# Substitutions in a nanobody against a putative zinc ribbon protein

A loop cysteine marked the binding site on the target, a putative zinc ribbon domain-containing protein from Methanomicrobiaceae. The site also took in hydrophobic helix faces and charged loop residues.

Target sequence: MNEQNEELFCQSCGIRIKSSDEQGTEKDGSKSPHYCSYCYMRGEFLQADITVNEMIELSAVKANKINVMPYDEAKKLNSVVIPGLKRWRE

Starting nanobody (VHH) sequence: QVQLVETGGGLVQAGGSLRLSCATSGFISLLSVMGWYRQAPGKERELVASISYVGITYYADSVKGRFTISRDNAKNTISLEMNSLKPDDTAVYYCNIFNMGLGIDQNWGQGTQVTVSS

Structure prediction before any mutation:
Amino acid sequence: MNEQNEELFCQSCGIRIKSSDEQGTEKDGSKSPHYCSYCYMRGEFLQADITVNEMIELSAVKANKINVMPYDEAKKLNSVVIPGLKRWRE
Amino acid sequence: QVQLVETGGGLVQAGGSLRLSCATSGFISLLSVMGWYRQAPGKERELVASISYVGITYYADSVKGRFTISRDNAKNTISLEMNSLKPDDTAVYYCNIFNMGLGIDQNWGQGTQVTVSS
């Protein structure tokens, strides 16, 4: 089905979506073209009240916890990129 | 699948230089971070240097001023220039790609041995 699939990146948190199981879902159960299952299910964001700054910080905390990048550098990267994702653009 | 291939490891005398390269077959995006980790026997794997697609870099304090990470986005490669090598730099060096986000999305190379003799 998705053998020719290019990798998708969640337009809420930025995570790479590697398979249809990691895609979020719309209200009718169909796969979201934009969002991952960590962020979006059944037509709703799971962290519905979160601000863009809180998303920047959550992702940076996670990167630091798993020893990918220190918090300050991860926050700097997220601050450049996350506000441009579809969920957060005005 | 994303594959990462490291090259450039080897044996070198203290004070010498090596250049590691890592090529990836996967897609690299604005939220991708590629980097080098190392693990010496009996120690935990540690982040050495990383670089994002937009050019944000990080270096561990132990390698600042001696190591330089760079990328060639056209070839989907990163390099680690290692100068003024010390015996304490001896380790297996691993290339890694991580995609920022709320899930865990890391891919590792098999590693290349760097040995610095005194």
């Amino acid at each position: 089905m998705n053998e020719q699939n290019e990798e998708l990146f969640c337009q809420s948190c930025g995570i790479r979506i590697k398979s249809s199981d990691e895609q979020g879902t719309e209200k009718d159960g169909s796969k979201s073209p934009h969002y991952c299952s960590y962020c979006y299910m059944r037509g709703e964001f799971l962290q519905a009240d979160i601000t863009v700054n809180e998303m920047i910080e959550l992702s940076a905390v996670k990167a630091n916890k798993i020893n990918v990048m220190p918090y300050d550098e991860a926050k700097k990267l997220n601050s450049v990129v996350i506000p441009g994702l579809k969920r957060w653009r005005e | 699948q994303v594959q990462l291939v490291e090259t450039g490891g080897g044996l070198v005398q203290a004070g010498g230089s090596l250049r590691l390269s890592c090529a990836t077959s996967g897609f690299i995006s604005l939220l991708s971070v590629m980097g080098w980790y190392r693990q010496a026997p009996g120690k935990e794997r540690e982040l050495v240097a990383s670089i994002s697609y937009v050019g944000i870099t990080y270096y561990a304090d132990s390698v600042k001023g001696r190591f330089t990470i760079s990328r060639d986005n056209a070839k989907n490669t990163i390099s680690l220039e290692m100068n003024s090598l010390k015996p304490d730099d001896t380790a297996v060096y691993y290339c890694n790609i991580f995609n920022m986000g709320l899930g865990i999305d890391q891919n590792w190379g098999q590693g290349t041995q760097v040995t610095v003799s005194s």

All structures and effects on binding were computed, not measured. Numbering is sequential along each chain, with no antibody scheme, and every substitution was in the binder.

## Y to L at position 53

Y to L at position 53 improved predicted binding over the starting design. Neither side chain at this CDR2 position touched the target consistently, so direct contacts did not explain the gain. Elsewhere, binder L47 met target N67, while binder Y58 left target E73 and binder M100 left target L77. The leucine was carried forward.

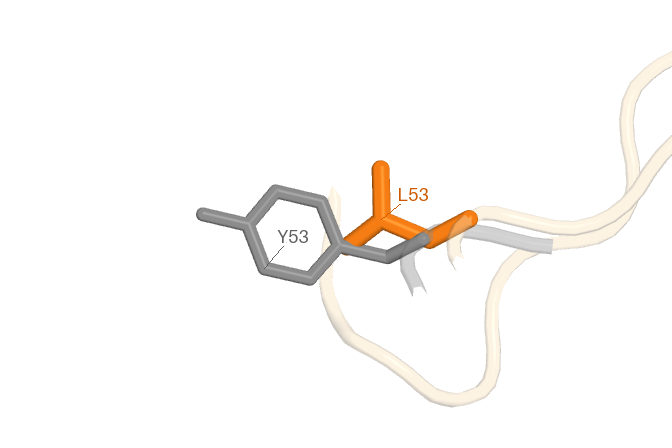
Y to L at position 53, with the old side chain gray and the new one orange; target residues, blue in close-ups, are too distant to appear here. The close-ups each come from a single predicted structure, whose polar contacts are dashed; the discussion ignores those that don't recur across predictions.

## G to M at position 101 and L to Y at position 102

For methionine at 101 with tyrosine at 102, predicted binding was far lower. In CDR3, the backbones of G101 and L102 had hydrogen-bonded to target S59 and K62 respectively, and the leucine had rested against target C13, M55 and L58. The new design could not be placed reliably, perhaps because the enlarged loop no longer fitted. Both substitutions were dropped.

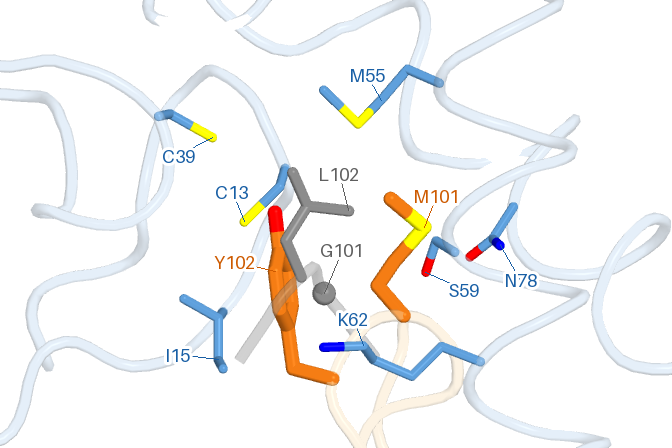
G to M at 101 and L to Y at 102, overlaid on the earlier pose near target C13, M55, S59 and K62.

## F to Y at position 27

Once tyrosine replaced F27 in CDR1, expected affinity was essentially unchanged. The phenylalanine had only grazed target R16, whereas tyrosine lay against target L8 and F9. Binder Y58 regained target E73 and binder L47 lost target N67, suggesting an even exchange. F27 stayed.

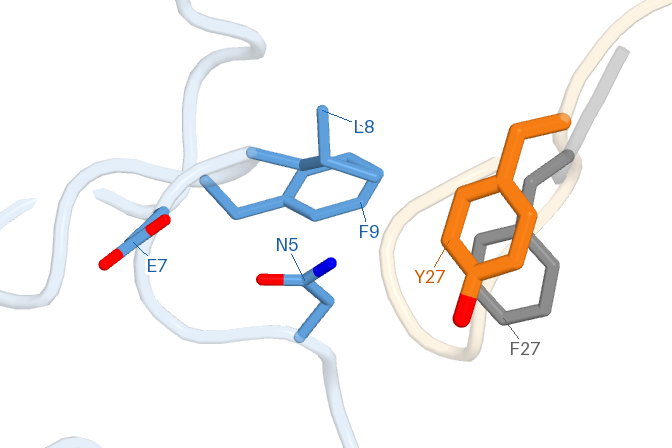
F to Y at 27, with target N5, E7, L8 and F9.

## F to Y at position 98

For modelled binding, F to Y at position 98 was beneficial. This CDR3 ring kept its contacts with target I66 and V68 and lost target A63. The hydroxyl made no evident hydrogen bond, leaving the gain unexplained. Y98 was kept.

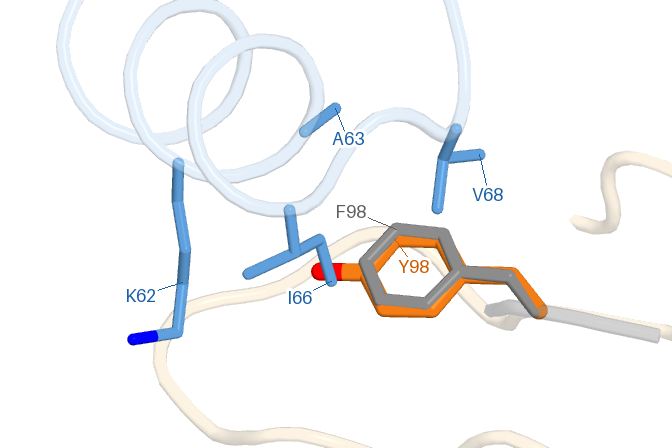
F to Y at 98, with target K62, A63, I66 and V68.

## S to Y at position 29

Against the best design so far, S to Y at position 29 was computed to be equivalent. Both side chains touched target F9 from CDR1, and binder L31 gained target L77. A second aromatic ring beside target F9 apparently offered little over serine, which remained.

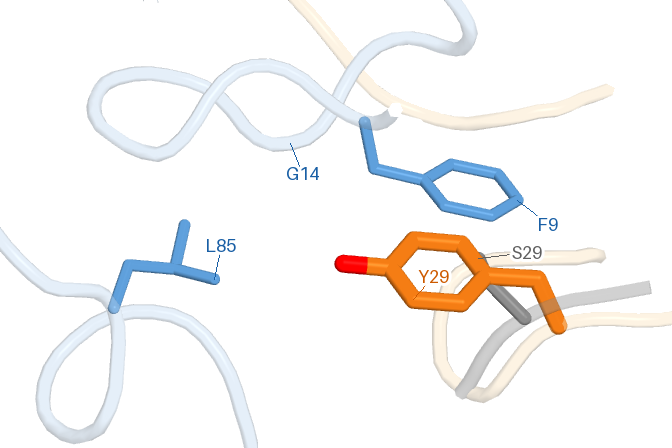
S to Y at 29, with target F9, G14 and L85.

## S to T at position 52 and V to I at position 54

With threonine at 52 and isoleucine at 54, predicted binding came out stronger. In CDR2, T52 preserved serine's contact with target L77, while I54 settled against target L77 and V80, which valine had scarcely reached. Binder M100 lost target A74. Fuller cover of this hydrophobic helix face may explain the gain, though neither substitution was isolated. Both were carried forward.

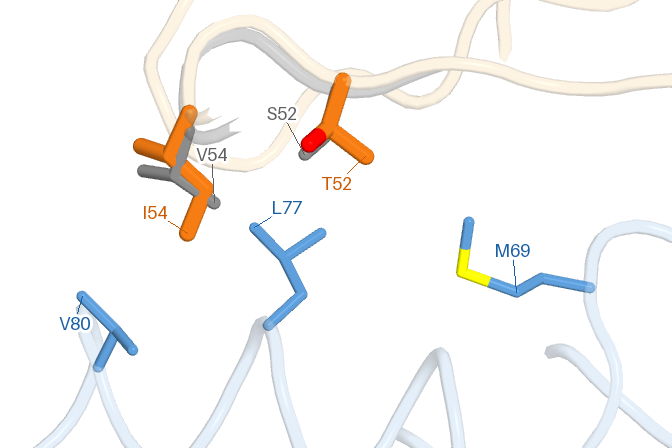
S to T at 52 and V to I at 54, with target M69, L77 and V80.

## F to Y at position 27, on the updated sequence

With F to Y at position 27 in this background, predicted binding held steady. The phenylalanine now lay on target E7 and F9, and tyrosine shifted to target E6 and E7. Trading one loop neighbour for another seemed to add nothing, and F27 was retained.

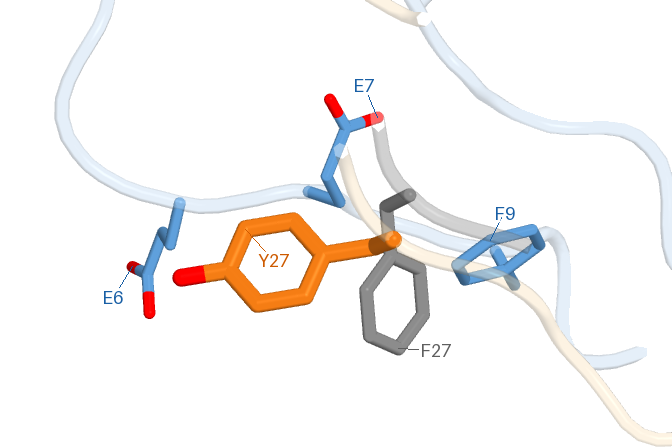
F to Y at 27, with target E6, E7 and F9.

## S to I at position 29 and N to F at position 107

For isoleucine at 29 with phenylalanine at 107, computed binding was much lower. Binder I29 still touched target F9, and F107 in CDR3 leaned on target R16, which asparagine had only brushed. Binder F27, M100 and D105 also gained contacts, so the contacts did not account for the drop. The pair was discarded.

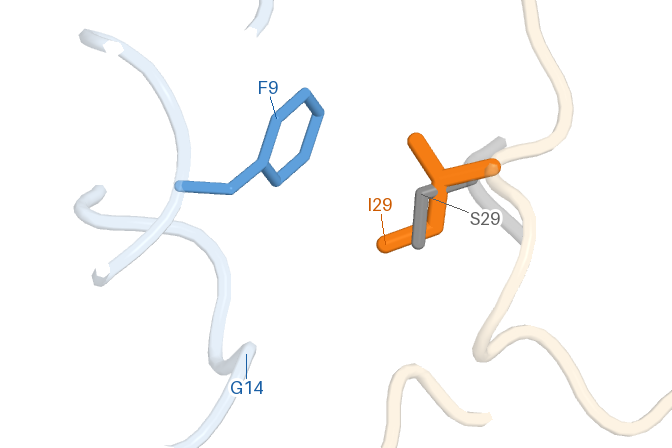
S to I at 29, with target F9 and G14.

## Y to F at position 58 and Y to N at position 98

Once phenylalanine at 58 and asparagine at 98 were in the sequence, expected affinity was about the same. F58 in CDR2 kept the ring contact with target P70. The shorter binder N98 held target V68 but lost I66. Binder G101 lost its hydrogen bond to target S59, possibly offset by a backbone hydrogen bond from binder I104 to target K18 and by binder M100 reaching target A74. Both tyrosines stayed.

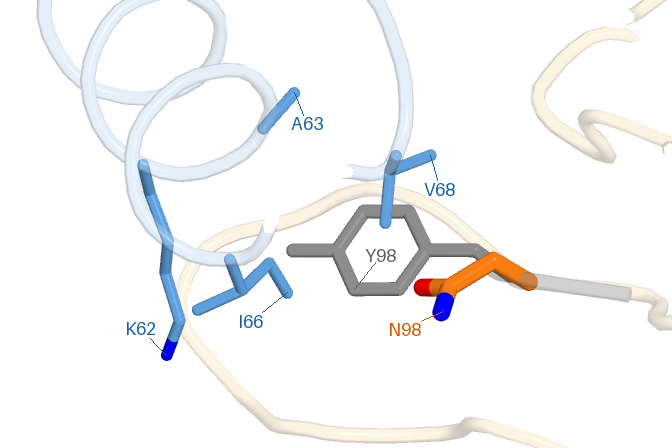
Y to N at 98, with target K62, A63, I66 and V68.

## S to G at position 50

S to G at position 50 benefited predicted binding. The CDR2 serine had skimmed target V68 and M69, and glycine made no lasting contact. However, binder Y58 gained a hydrogen bond to the backbone of target V68 and a contact with target M69. Removing a side chain probably let the nearby tyrosine seat more closely. G50 was carried forward.

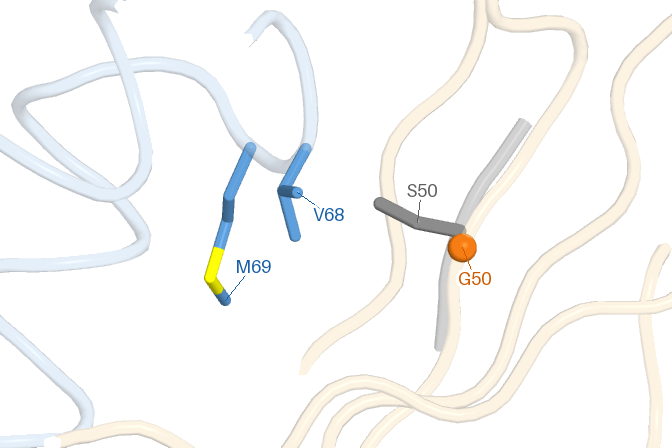
S to G at 50, with target V68 and M69.

## L to M at position 31 and I to V at position 104

Against the best design so far, methionine at 31 with valine at 104 was predicted to be worse. L31 in CDR1 had nestled among target L77, N78, V81 and I82, while methionine reached only target G14 and V81. In CDR3, the shorter V104 lost isoleucine's contact with target I66. Either loss of hydrophobic packing could have been responsible, and neither substitution was kept.

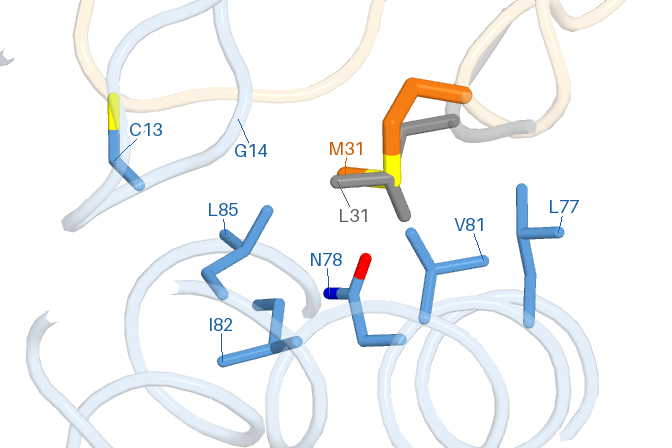
L to M at 31, with target G14, L77, N78, V81 and I82.

## I to S at position 54

With I to S at position 54, modelled binding came out weaker. Isoleucine had covered target L77 and V80, but serine hardly reached the former, and binder L31 also slipped off target I82. A small polar group seemed a poor match for this nonpolar patch. I54 stayed.

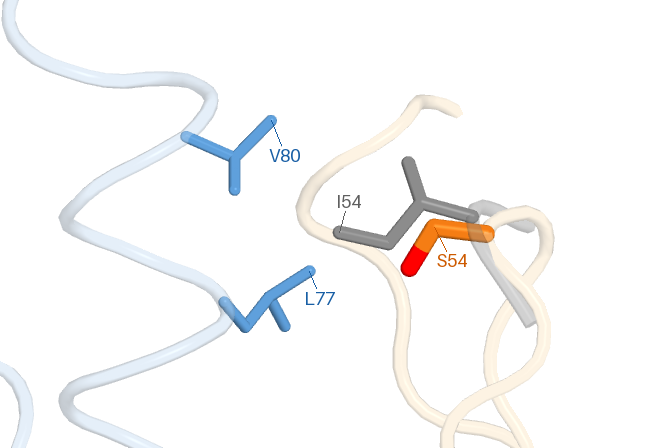
I to S at 54, with target L77 and V80.

## L to A at position 31 and G to V at position 101

Predicted binding deteriorated sharply with alanine at 31 and valine at 101. Alanine gave up leucine's packing along the target helix from L77 to I82. Valine contacted target S12, C13, M55 and I82, but glycine's backbone hydrogen bond to target S59 disappeared and the nanobody shifted. Removing bulk in one loop while adding it in another may have unseated the interface. Both were rejected.

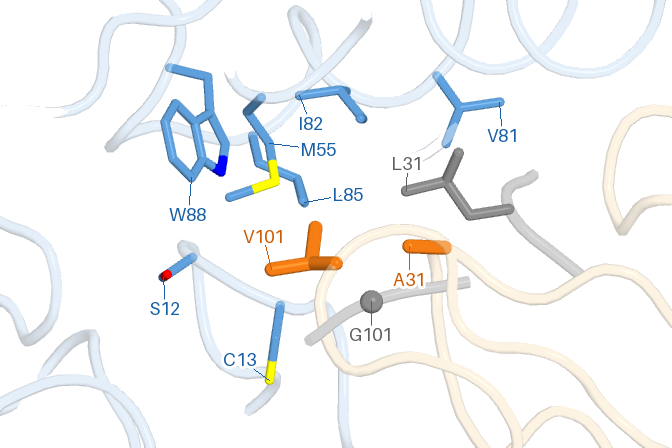
L to A at 31 and G to V at 101, with target S12, C13, M55, V81 and I82.

## D to P at position 105 and N to D at position 107

For proline at 105 with aspartate at 107, predicted binding was lower. D105 in CDR3 had touched target I15 and formed salt bridges with target R16 and K18, which uncharged proline could not do. Binder D107 exchanged asparagine's hydrogen bond to target R16 for a salt bridge with target K18, and binder I104 lost target I66. The relocated charge apparently did not compensate, and the pair was dropped.

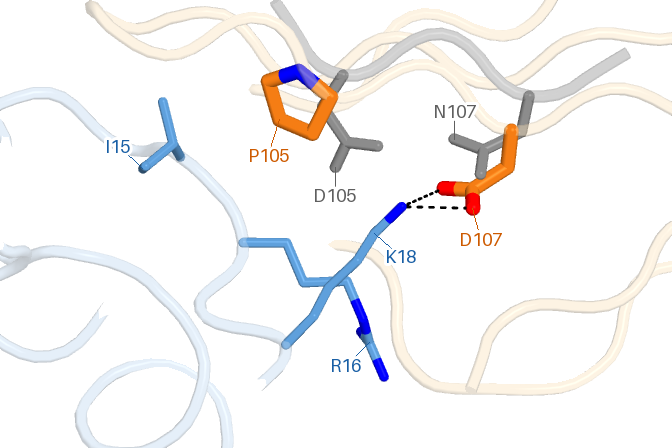
D to P at 105 and N to D at 107, with target I15, R16 and K18.

## T to L at position 52

Once leucine replaced binder T52, expected affinity was far lower. Threonine had sat against target L77, whereas the leucine design yielded no dependable pose. Since serine had also fitted here, the space probably admitted only small side chains. T52 remained.

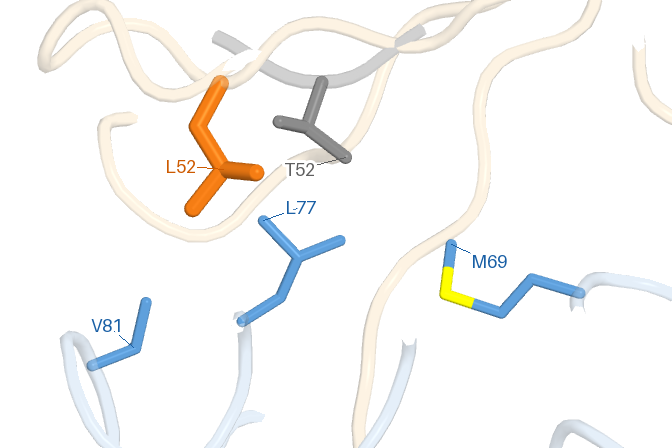
T to L at 52, with target M69, L77 and V81.

## L to Y at position 102

For computed binding, L to Y at position 102 alone was very harmful. Tyrosine retained leucine's contacts with target C13, Y38, C39 and M55 and its backbone hydrogen bond to target K62, adding target L58 and a hydrogen bond to target Q47. Binder F27 lost target N5 and binder D105 lost target I15, but the contacts did not explain so large a fall. Crowding by the rigid ring was one possibility. L102 stayed.

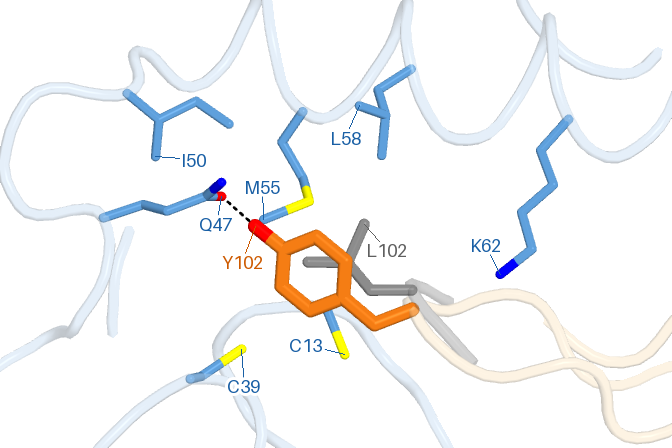
L to Y at 102, with target C13, C39, Q47, M55, L58 and K62.

## T to F at position 52

Against the best design so far, T to F at position 52 was computed to be far worse. Threonine's fit beside target L77 gave way to a complex that could not be modelled with confidence, again suggesting a size limit. The substitution was discarded.

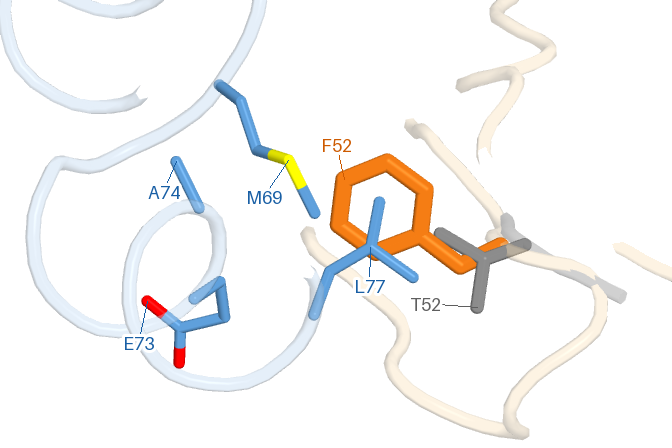
T to F at 52, overlaid on the earlier pose near target M69, E73, A74 and L77.

## D to T at position 105

With D to T at position 105, predicted binding came out weaker. Threonine touched target I15 and K18 but could not reproduce the salt bridges to target R16 and K18. Binder F27, Y98 and I104 also lost contacts. Like the proline design, this pointed to a preference for negative charge here. D105 was retained.

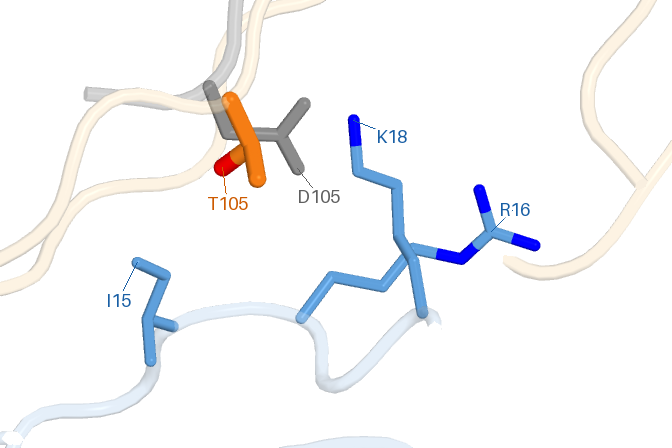
D to T at 105, with target I15, R16 and K18.

## S to F at position 29 and N to Q at position 99

Modelled binding deteriorated with phenylalanine at 29 and glutamine at 99. Binder F29 touched target F9 as serine had, and Q99 in CDR3, like asparagine, only skirted target I15 and R16. Nearby contacts rearranged: alongside some gains, binder L31 left target I82 and binder I104 left target I66. The cost may therefore have been indirect, and neither substitution was kept.

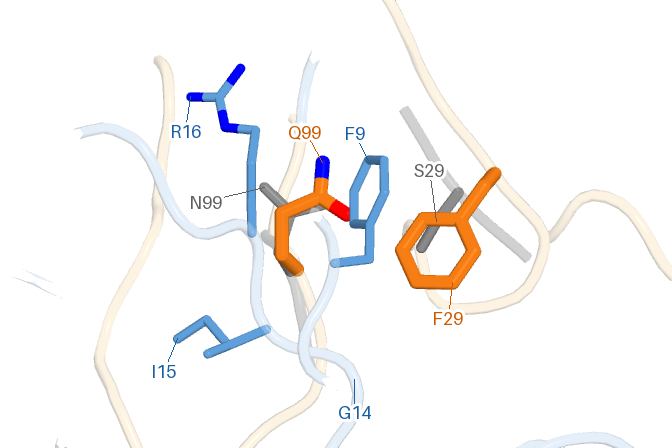
S to F at 29 and N to Q at 99, with target F9, G14, I15 and R16.

## The best design and what the target wants

The best design overall combined S to G at position 50, S to T at 52, Y to L at 53, V to I at 54 and F to Y at 98. Its modelled interface was confident, and it was predicted to bind far better than the start.

Final sequence: QVQLVETGGGLVQAGGSLRLSCATSGFISLLSVMGWYRQAPGKERELVAGITLIGITYYADSVKGRFTISRDNAKNTISLEMNSLKPDDTAVYYCNIYNMGLGIDQNWGQGTQVTVSS

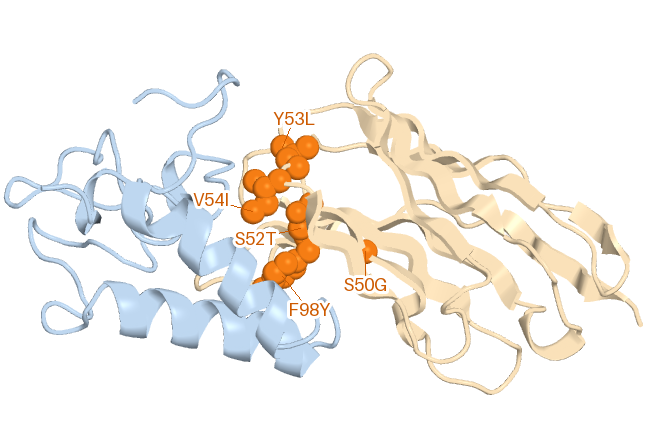
The final complex, with the target pale blue, the binder pale orange and side chains that differ from the start as orange spheres.

The predictions favored branched hydrophobic side chains, binder L31 and I54, against the target helix from L77 to I82, with a small residue at binder position 52. They also favored glycine at 50, which appeared to make room for binder Y58 beside target V68 and M69. Tyrosine outperformed phenylalanine at 98, although asparagine there was tolerated alongside binder F58.

In CDR3, the favored designs kept G101 and L102, whose backbones bonded to target S59 and K62 while the leucine lay by target C13 and M55. They also kept the acidic binder D105 facing target R16 and K18.

The predictions argued against bulk at binder position 52, serine at 54, tyrosine at 102 and loss of charge at 105. Larger residues at 101 also fared badly, but only in paired substitutions that left their role uncertain. Enlarging 27 or 29 brought no predicted benefit, and extra contacts alone were an unreliable guide to a better design.